A lone tryptophan stands at one end of this binding site, beside a stretch of helix where leucines and alanines mingle with charged and polar side chains. The target is a CopG-like ribbon-helix-helix domain-containing protein from candidate phyla bacteria, and the design facing it is a helical minibinder of 63 residues.

Target sequence: MPKNVTLQLPEELYEHLKQAAAALQQPVETVLVQVVQAGLPPAVEDLPPEQRDDFEIMARLSDCELWKIAHSSLSKAKQRQLSSLLNKNQLGNLTESEHRKLESLRQEVSLITLRKAHAYALLKWRNQRIPTLDELCQE

Starting binder: SSLFLRRIDLKEADREFIEKVIRVLNSPSLSPAQRREEIKQIYRGFRPFQEAQEEMFREEREQ

Predicted starting complex, target first:
Amino acid sequence: MPKNVTLQLPEELYEHLKQAAAALQQPVETVLVQVVQAGLPPAVEDLPPEQRDDFEIMARLSDCELWKIAHSSLSKAKQRQLSSLLNKNQLGNLTESEHRKLESLRQEVSLITLRKAHAYALLKWRNQRIPTLDELCQE
Amino acid sequence: SSLFLRRIDLKEADREFIEKVIRVLNSPSLSPAQRREEIKQIYRGFRPFQEAQEEMFREEREQ
């Protein structure tokens, strides 16, 4: 269901919006919605609902909290455990219990990876400087 | 033909995904709307990791 919102815009902003709408031959309201969508962090509507809820929670976090997520990683102990299980899996030697542990660790890595990516996206939309590829390689 | 599981160094898979996102976030040629859409597509691609994992386990059972 659409929601109605009433806004007061600074005159200069409204004039820029009208100029953009005229150039596009679209109603001002249509262009306003497009600009708002472009200014929001990405929505991931194709993801399972629990991941959407997590993204919504992250959108409310402070910059400091987002940076912690952006720098997070699987613990060193879990990284070693994962490497060991992957090696055993290549050899075909995993027990059923080890398969479940491997799956659990892979899912944990996947969640960490997605959360890191989204944290960087949120910080970018908050006008923070995002690391370069070279800076990421150092870590 | 089974899905070729690249030797999964999960650090490399993590790195590649993050690098794709960083590249889009820092691209000077993308508008904010283009950037948002590209990030959305990258998030959608995250599914192949899970599909590759499921295919690997399926192949092990069929042996």
């Amino acid at each position: 269901m659409p929601k109605n919102v009433t806004l007061q815009l600074p005159e200069e902003l409204y004039e820029h919006l009208k100029q953009a709408a005229a150039a596009l031959q679209q109603p001002v309201e249509t262009v306003l919605v497009q600009v708002v969508q472009a200014g929001l962090p990405p929505a991931v509507e194709d993801l399972p609902p629990e991941q959407r809820d997590d993204f919504e929670i992250m959108a409310r976090l402070s910059d400091c909290e987002l940076w912690k997520i952006a720098h997070s990683s699987l613990s060193k102990a879990k990284q070693r455990q994962l490497s060991s299980l992957l090696n055993k899996n290549q050899l075909g030697n995993l027990t059923e219990s080890e398969h479940r542990k491997l799956e659990s660790l892979r899912q944990e890595v996947s969640l960490i990876t997605l959360r890191k990516a989204h944290a960087y996206a949120l910080l970018k939309w908050r006008n923070q400087r995002i690391p370069t590829l070279d800076e990421l390689c150092q870590e | 033909s089974s899905l070729f599981l690249r030797r999964i160094d999960l650090k490399e898979a993590d790195r590649e995904f993050i690098e794709k996102v960083i590249r889009v976030l820092n691209s000077p040629s993308l508008s904010p709307a283009q950037r948002r859409e590209e990030i959305k597509q990258i998030y959608r691609g995250f599914r192949p990791f899970q599909e590759a994992q499921e295919e690997m386990f399926r192949e092990e059972r069929e042996q």

The binder's second helix lies along target residues T113 to K124 and reaches L133. Its third helix runs from the tryptophan, W125, past the target's L114 and S110 to R106 and H99.

Every structure and outcome here is computed, and none is measured. Each round changes the parent sequence, meaning the best design so far, and is judged against it.

Q: A quick check on K11F with Y43Q: is the prediction a gain, a loss or a wash?

A: A large loss. In the starting binder, K11 hydrogen-bonds to the target's Q79. Y43, in the third helix, nestles against target V44, F55, L114 and H118 and hydrogen-bonds to that histidine. Phenylalanine cannot make lysine's bond, and glutamine lacks tyrosine's broad ring. Losing the ring is a plausible cause, but the substitutions come together and the variant cannot be placed reliably on the target. Both are dropped.

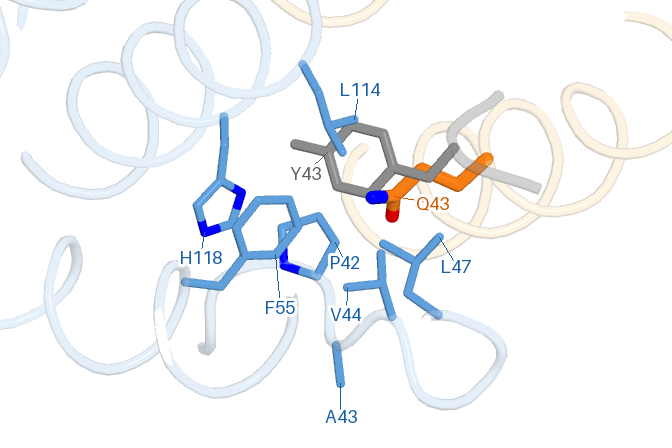
Y43Q laid onto the earlier design's pose, with the old side chain gray, the new one orange and target residues, including V44, F55, L114 and H118, blue. Each close-up shows one of several predicted models, with close polar atoms joined by dashes; the text goes by what most predictions agree on, which may be fewer bonds.

Q: Does E54K sacrifice predicted binding strength?

A: No, strength is preserved. The binder's E54, in the third helix, has no consistent partner, and lysine only grazes the target's E103. Elsewhere, binder R36 gains a hydrogen bond to the backbone of target L40, while binder R44 stops resting against target D46. The parent sequence stays.

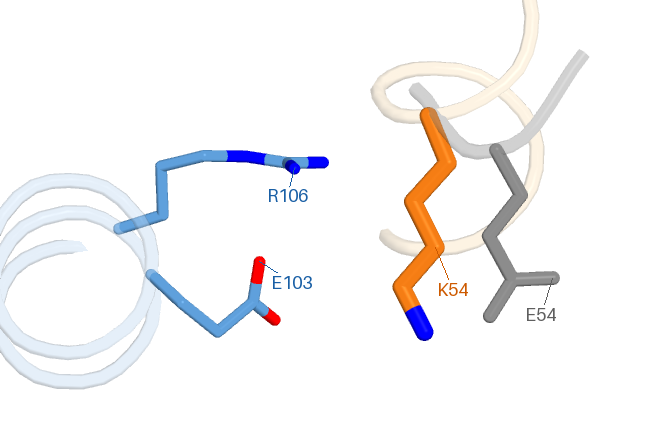
E54K near target E103 and R106, with the old binder laid onto the new pose.

Q: Is any binding penalty predicted from E19S?

A: None, and no bonus either. The binder's E19, in the second helix, touches the target's L133, and so does serine. A leucine offers a carboxylate nothing to pair with, so the charge seems dispensable. We keep E19.

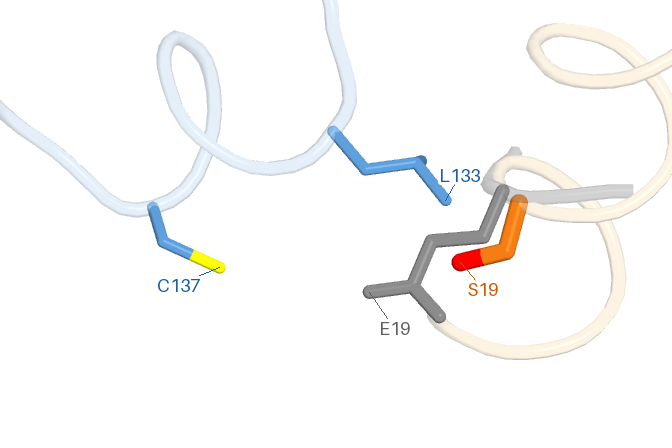
E19S beside target L133 and C137.

Q: What is the modelled effect of L25V with F46Y on binding?

A: Negative. The binder's L25 lies against target Y120, A121 and K124. The shorter valine keeps the backbone hydrogen bond and contact with K124 and picks up I130, but loses the other two. At binder position 46, phenylalanine meets target S110 and L114, whereas tyrosine meets T113 instead. Either change could weaken the nonpolar fit, and neither is kept.

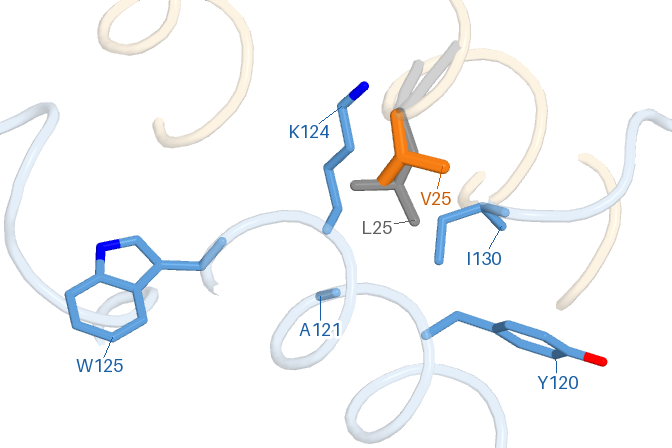
L25V among target Y120, A121, K124, W125 and I130.

Q: Is binding expected to be tighter or looser after F49L?

A: Neither, really. The binder's F49, in the third helix, leans on target S110, while leucine finds no lasting contact. The binder shifts, and its R36 gains a hydrogen bond to the backbone of target L40. The ring appears optional, though the parent sequence retains it.

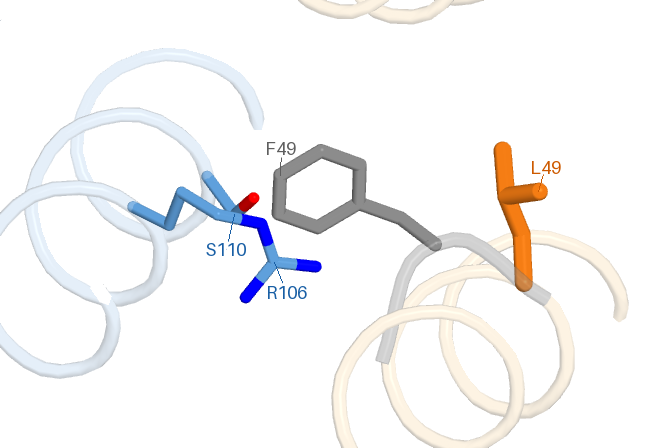
F49L near target R106 and S110.

Q: True or false: the M56T variant is predicted to bind less tightly than the parent sequence.

A: False; binding is roughly equal. The binder's M56 rests against target R106, a contact the shorter threonine gives up. That touch apparently contributes little. Nothing is carried forward.

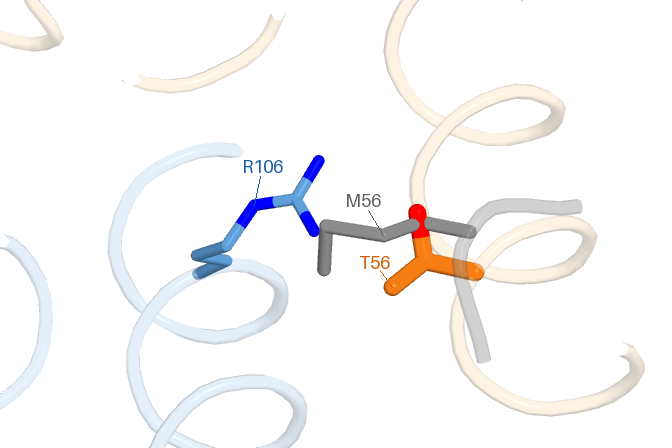
M56T near target R106, with the old binder laid onto the new pose.

Q: Does D14N come out as a predicted gain, loss or wash?

A: A gain. The binder's D14, in the second helix, sits against target T113 and hydrogen-bonds to it. Asparagine keeps the contact but loses the bond, and binder R7 now reaches target L86. A neutral amide may be easier than a charge to shield from water here, though the contacts alone do not explain the improvement. D14N joins the parent sequence.

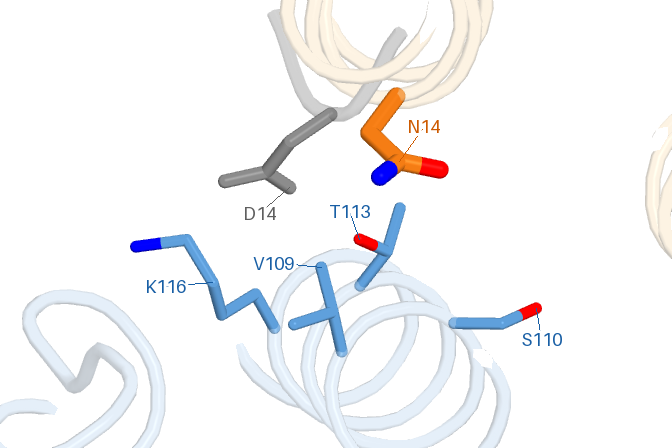
D14N with target V109, S110, T113 and K116.

Q: Does E54D give up any computed binding strength?

A: No, it holds level. In the current parent sequence, binder E54 lies near another negative charge, the target's E103. The shorter aspartate forms a salt bridge with target R106 instead. That looks attractive, but exposed ion pairs often gain little over contact with water. E54 stays.

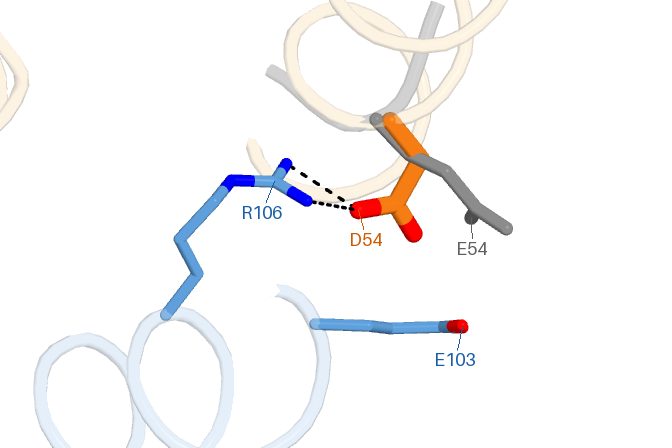
E54D beside target E103 and R106.

Q: Does R47D carry a predicted binding penalty?

A: Yes, a penalty. The binder's R47, in the third helix, has no regular target partner. Aspartate makes a salt bridge with target R106, and binder F49 also meets that arginine, while binder R7 loses target L86. The new pairing may disturb the surrounding fit, but the contacts give no clear cause. R47D is discarded.

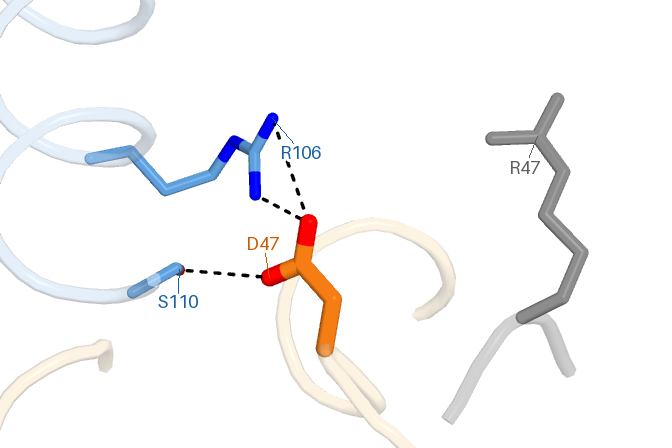
R47D near target R106 and S110, with the old binder laid onto the new pose.

Q: What is the expected effect of R7Q on binding?

A: Neutral. Glutamine in the binder's first helix gives up R7's contact with target L86. Binder L10 and Q50 pick up target L82 and S110, respectively, while binder F17 loses target A117. This suggests that R7's contact is not the main reason D14N helps. We keep R7.

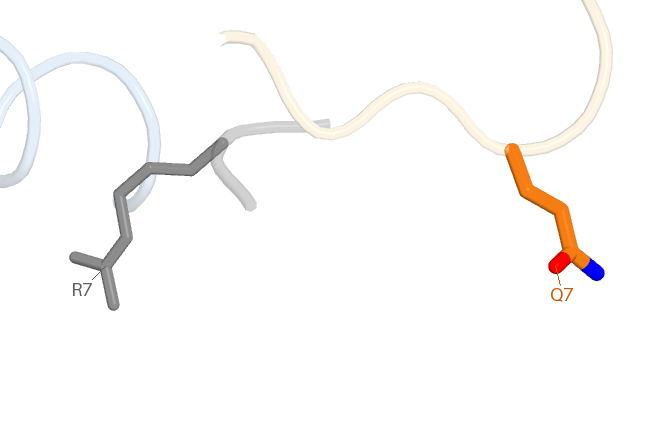
R7Q, with the old binder laid onto the new pose and no target residue close enough to draw.

Q: Tighter or looser modelled binding after E60D?

A: Neither. Near the end of the third helix, binder E60 hydrogen-bonds to target N89, which the shorter aspartate only brushes. Binder R7 and L10 also lose their respective contacts with target L86 and R106. These peripheral interactions seem to count for little, and the parent sequence is unchanged.

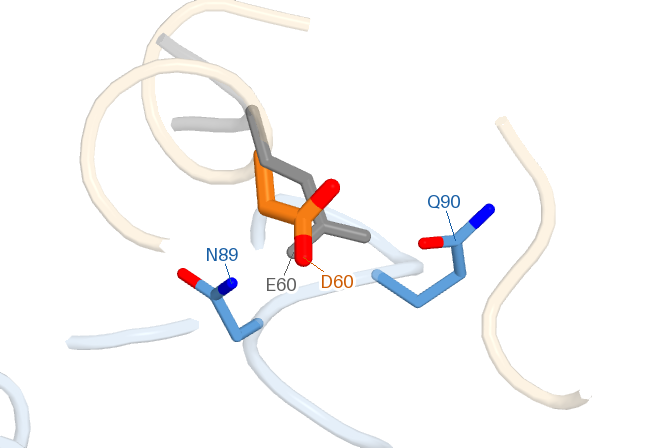
E60D beside target N89 and Q90.

Q: True or false: E54K, now alongside N14, is predicted to bind less tightly than the parent sequence.

A: False; it binds more tightly in the model. Lysine replaces an acid near the target's E103 and settles against that glutamate. Binder Q50 gains a hydrogen bond to target S110, and binder L10 and F57 reach target L82 and L102, respectively.

The same substitution is neutral in the starting binder, where E54 shows no consistent contact. Charge reversal may therefore help only when the surrounding fit brings this position close to E103. E54K is carried forward.

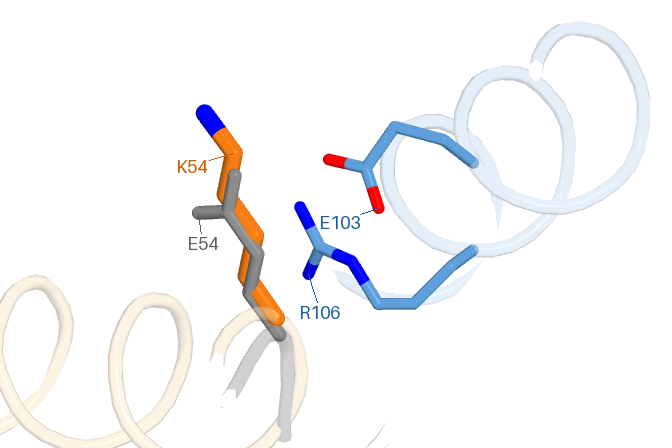
E54K beside target E103 and R106.

Q: Gain, loss or wash in the prediction for R35Q with F57L?

A: A gain. The binder's R35 lies against target W125 and K124, close to that lysine's positive charge. Glutamine removes the likely repulsion and just skims W125. At binder position 57, leucine keeps phenylalanine's contacts with target L102 and R106, loses L86 and adds a backbone hydrogen bond to N89.

Elsewhere on the binder, R23 reaches target L133, L25 reaches target W125 and R61 hydrogen-bonds to target N89, while L10 and I18 lose target L82 and A117. Charge relief or a better fit could be responsible, and neither substitution is tested alone. Both enter the parent sequence.

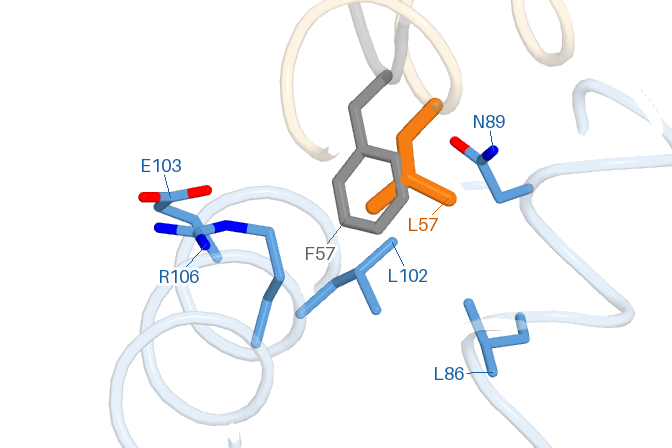
F57L among target L86, N89, L102, E103 and R106.

Q: Does K40L cost any predicted binding strength?

A: No, strength is maintained. The binder's K40 makes no persistent contact, whereas leucine meets P42 in a target loop. Leucine and proline are compatible nonpolar partners, but this contact is perhaps too exposed to matter. K40 remains.

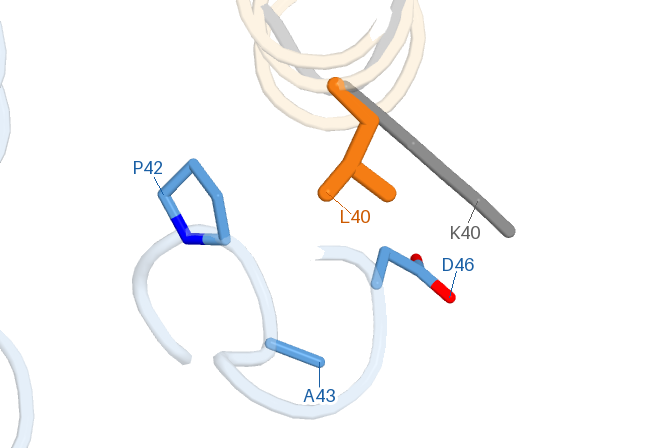
K40L near target P42, A43 and D46.

Q: Any computed binding penalty from R23G?

A: No penalty, and no reward. The binder's R23 lies against target L133, which glycine hardly reaches. Binder E19 and I22 already meet that leucine, so the arginine may be redundant. The parent sequence stands.

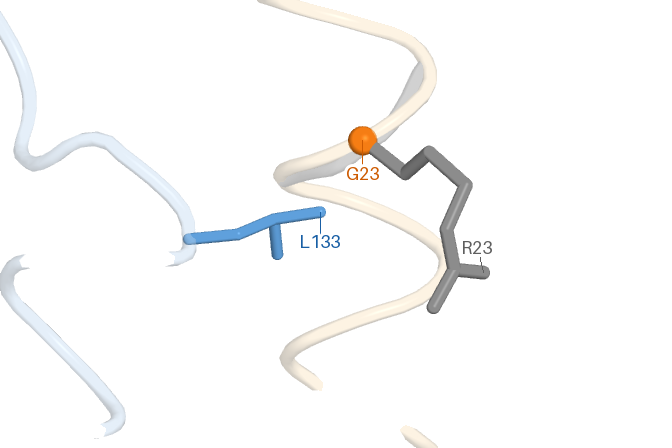
R23G beside target L133.

Q: How does Q50D affect predicted binding?

A: Negatively, and by a lot. The binder's Q50 hydrogen-bonds to target S110. Aspartate loses that bond and forms a salt bridge with target R106, which also puts its charge near target E103. Binder L10, F46 and Q53 lose target L86, L111 and R106, respectively, although binder I18 and R36 gain target A117 and P41. The lost bond and the repulsion probably outweigh the new ion pair. Q50D is rejected.

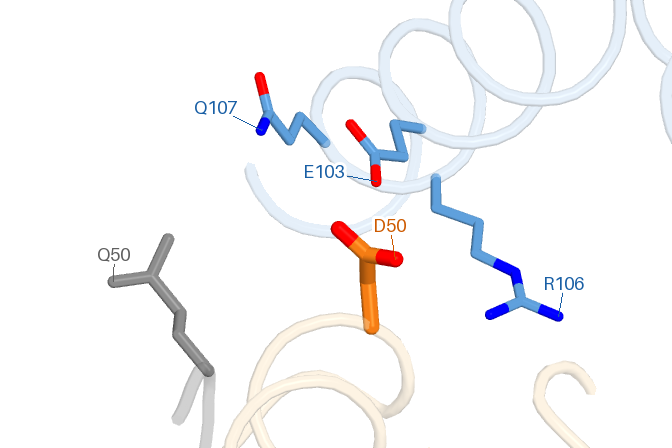
Q50D near target E103, R106 and Q107, with the old binder laid onto the new pose.

Q: Should we expect tighter or looser binding after R44L?

A: Neither, in the model. The binder's R44 forms a salt bridge with D46 in a target loop. Leucine keeps the contact without the charge pairing, suggesting that this bridge adds little. We keep R44.

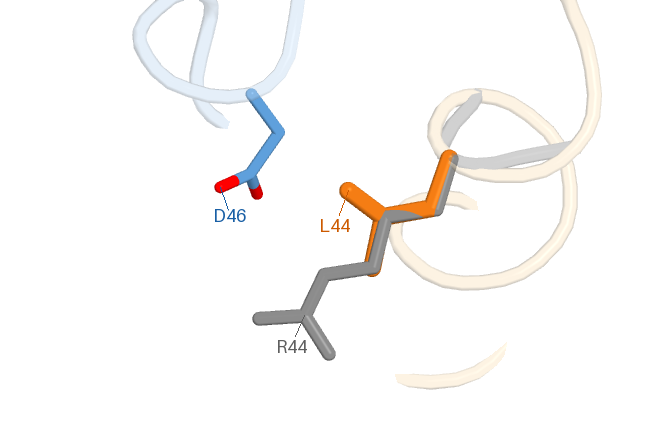
R44L beside target D46.

Q: True or false: combining R23G with E60A gives looser predicted binding than the parent sequence.

A: False; the two are about even. Glycine again scarcely meets target L133. Alanine gives up E60's hydrogen bond to target N89 and most of its contact with Q90. Binder N14 gains a hydrogen bond to target T113, binder K54 comes near the positive charge of target R106, and binder R61 loses its bond to target H99. Both substituted positions again look tolerant, and neither change is kept.

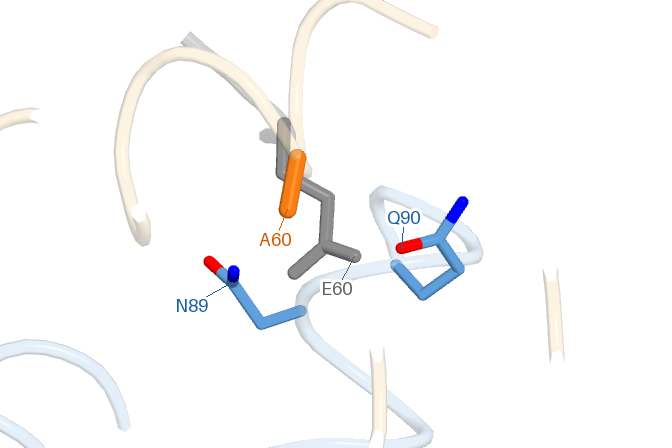
E60A beside target N89 and Q90.

The best design carries D14N, R35Q, E54K and F57L. It is predicted to bind far better than the starting binder, with a confidently modelled interface.

Final binder: SSLFLRRIDLKEANREFIEKVIRVLNSPSLSPAQQREEIKQIYRGFRPFQEAQKEMLREEREQ

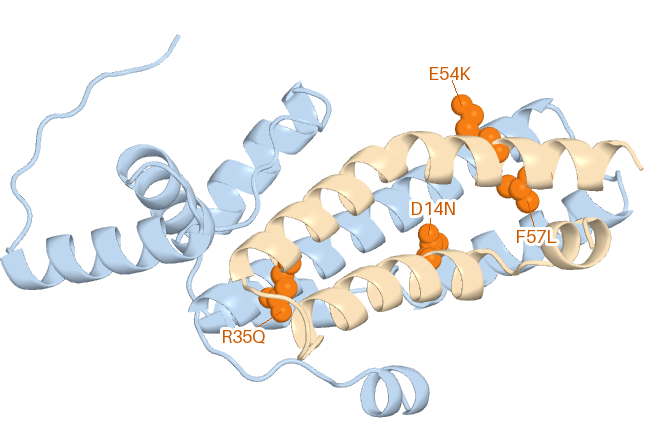
The final complex, with the target pale blue, the binder pale orange and side chains that differ from the start as orange spheres.

The predictions favor a nonpolar core along this target's helix. Binder F17, I18, V21, I22 and L25 cover the target from T113 to L136, while Y43 fits against target F55, L114 and H118, and F46 meets target S110, L111 and L114. Binder N26 and R36 add hydrogen bonds to the target's backbone. These roles rest mostly on modelled contacts, since positions 25, 43 and 46 change only in paired substitutions and the others go untested. Still, keeping leucine, tyrosine and phenylalanine at those three positions is the safer choice.

Around that core, the models prefer a neutral amide at binder position 14, glutamine at 50 to bond with target S110 and, with N14 present, lysine at 54 beside target E103. Glutamine at 35 and leucine at 57 are favored as a pair. Binder positions 7, 19, 23, 40, 44, 49, 56 and 60 tolerate the substitutions tried. The main thing to avoid is adding an aspartate just to pair with target R106: that salt bridge brings no predicted gain from position 54, comes with a loss from 47 and comes with a large loss from 50.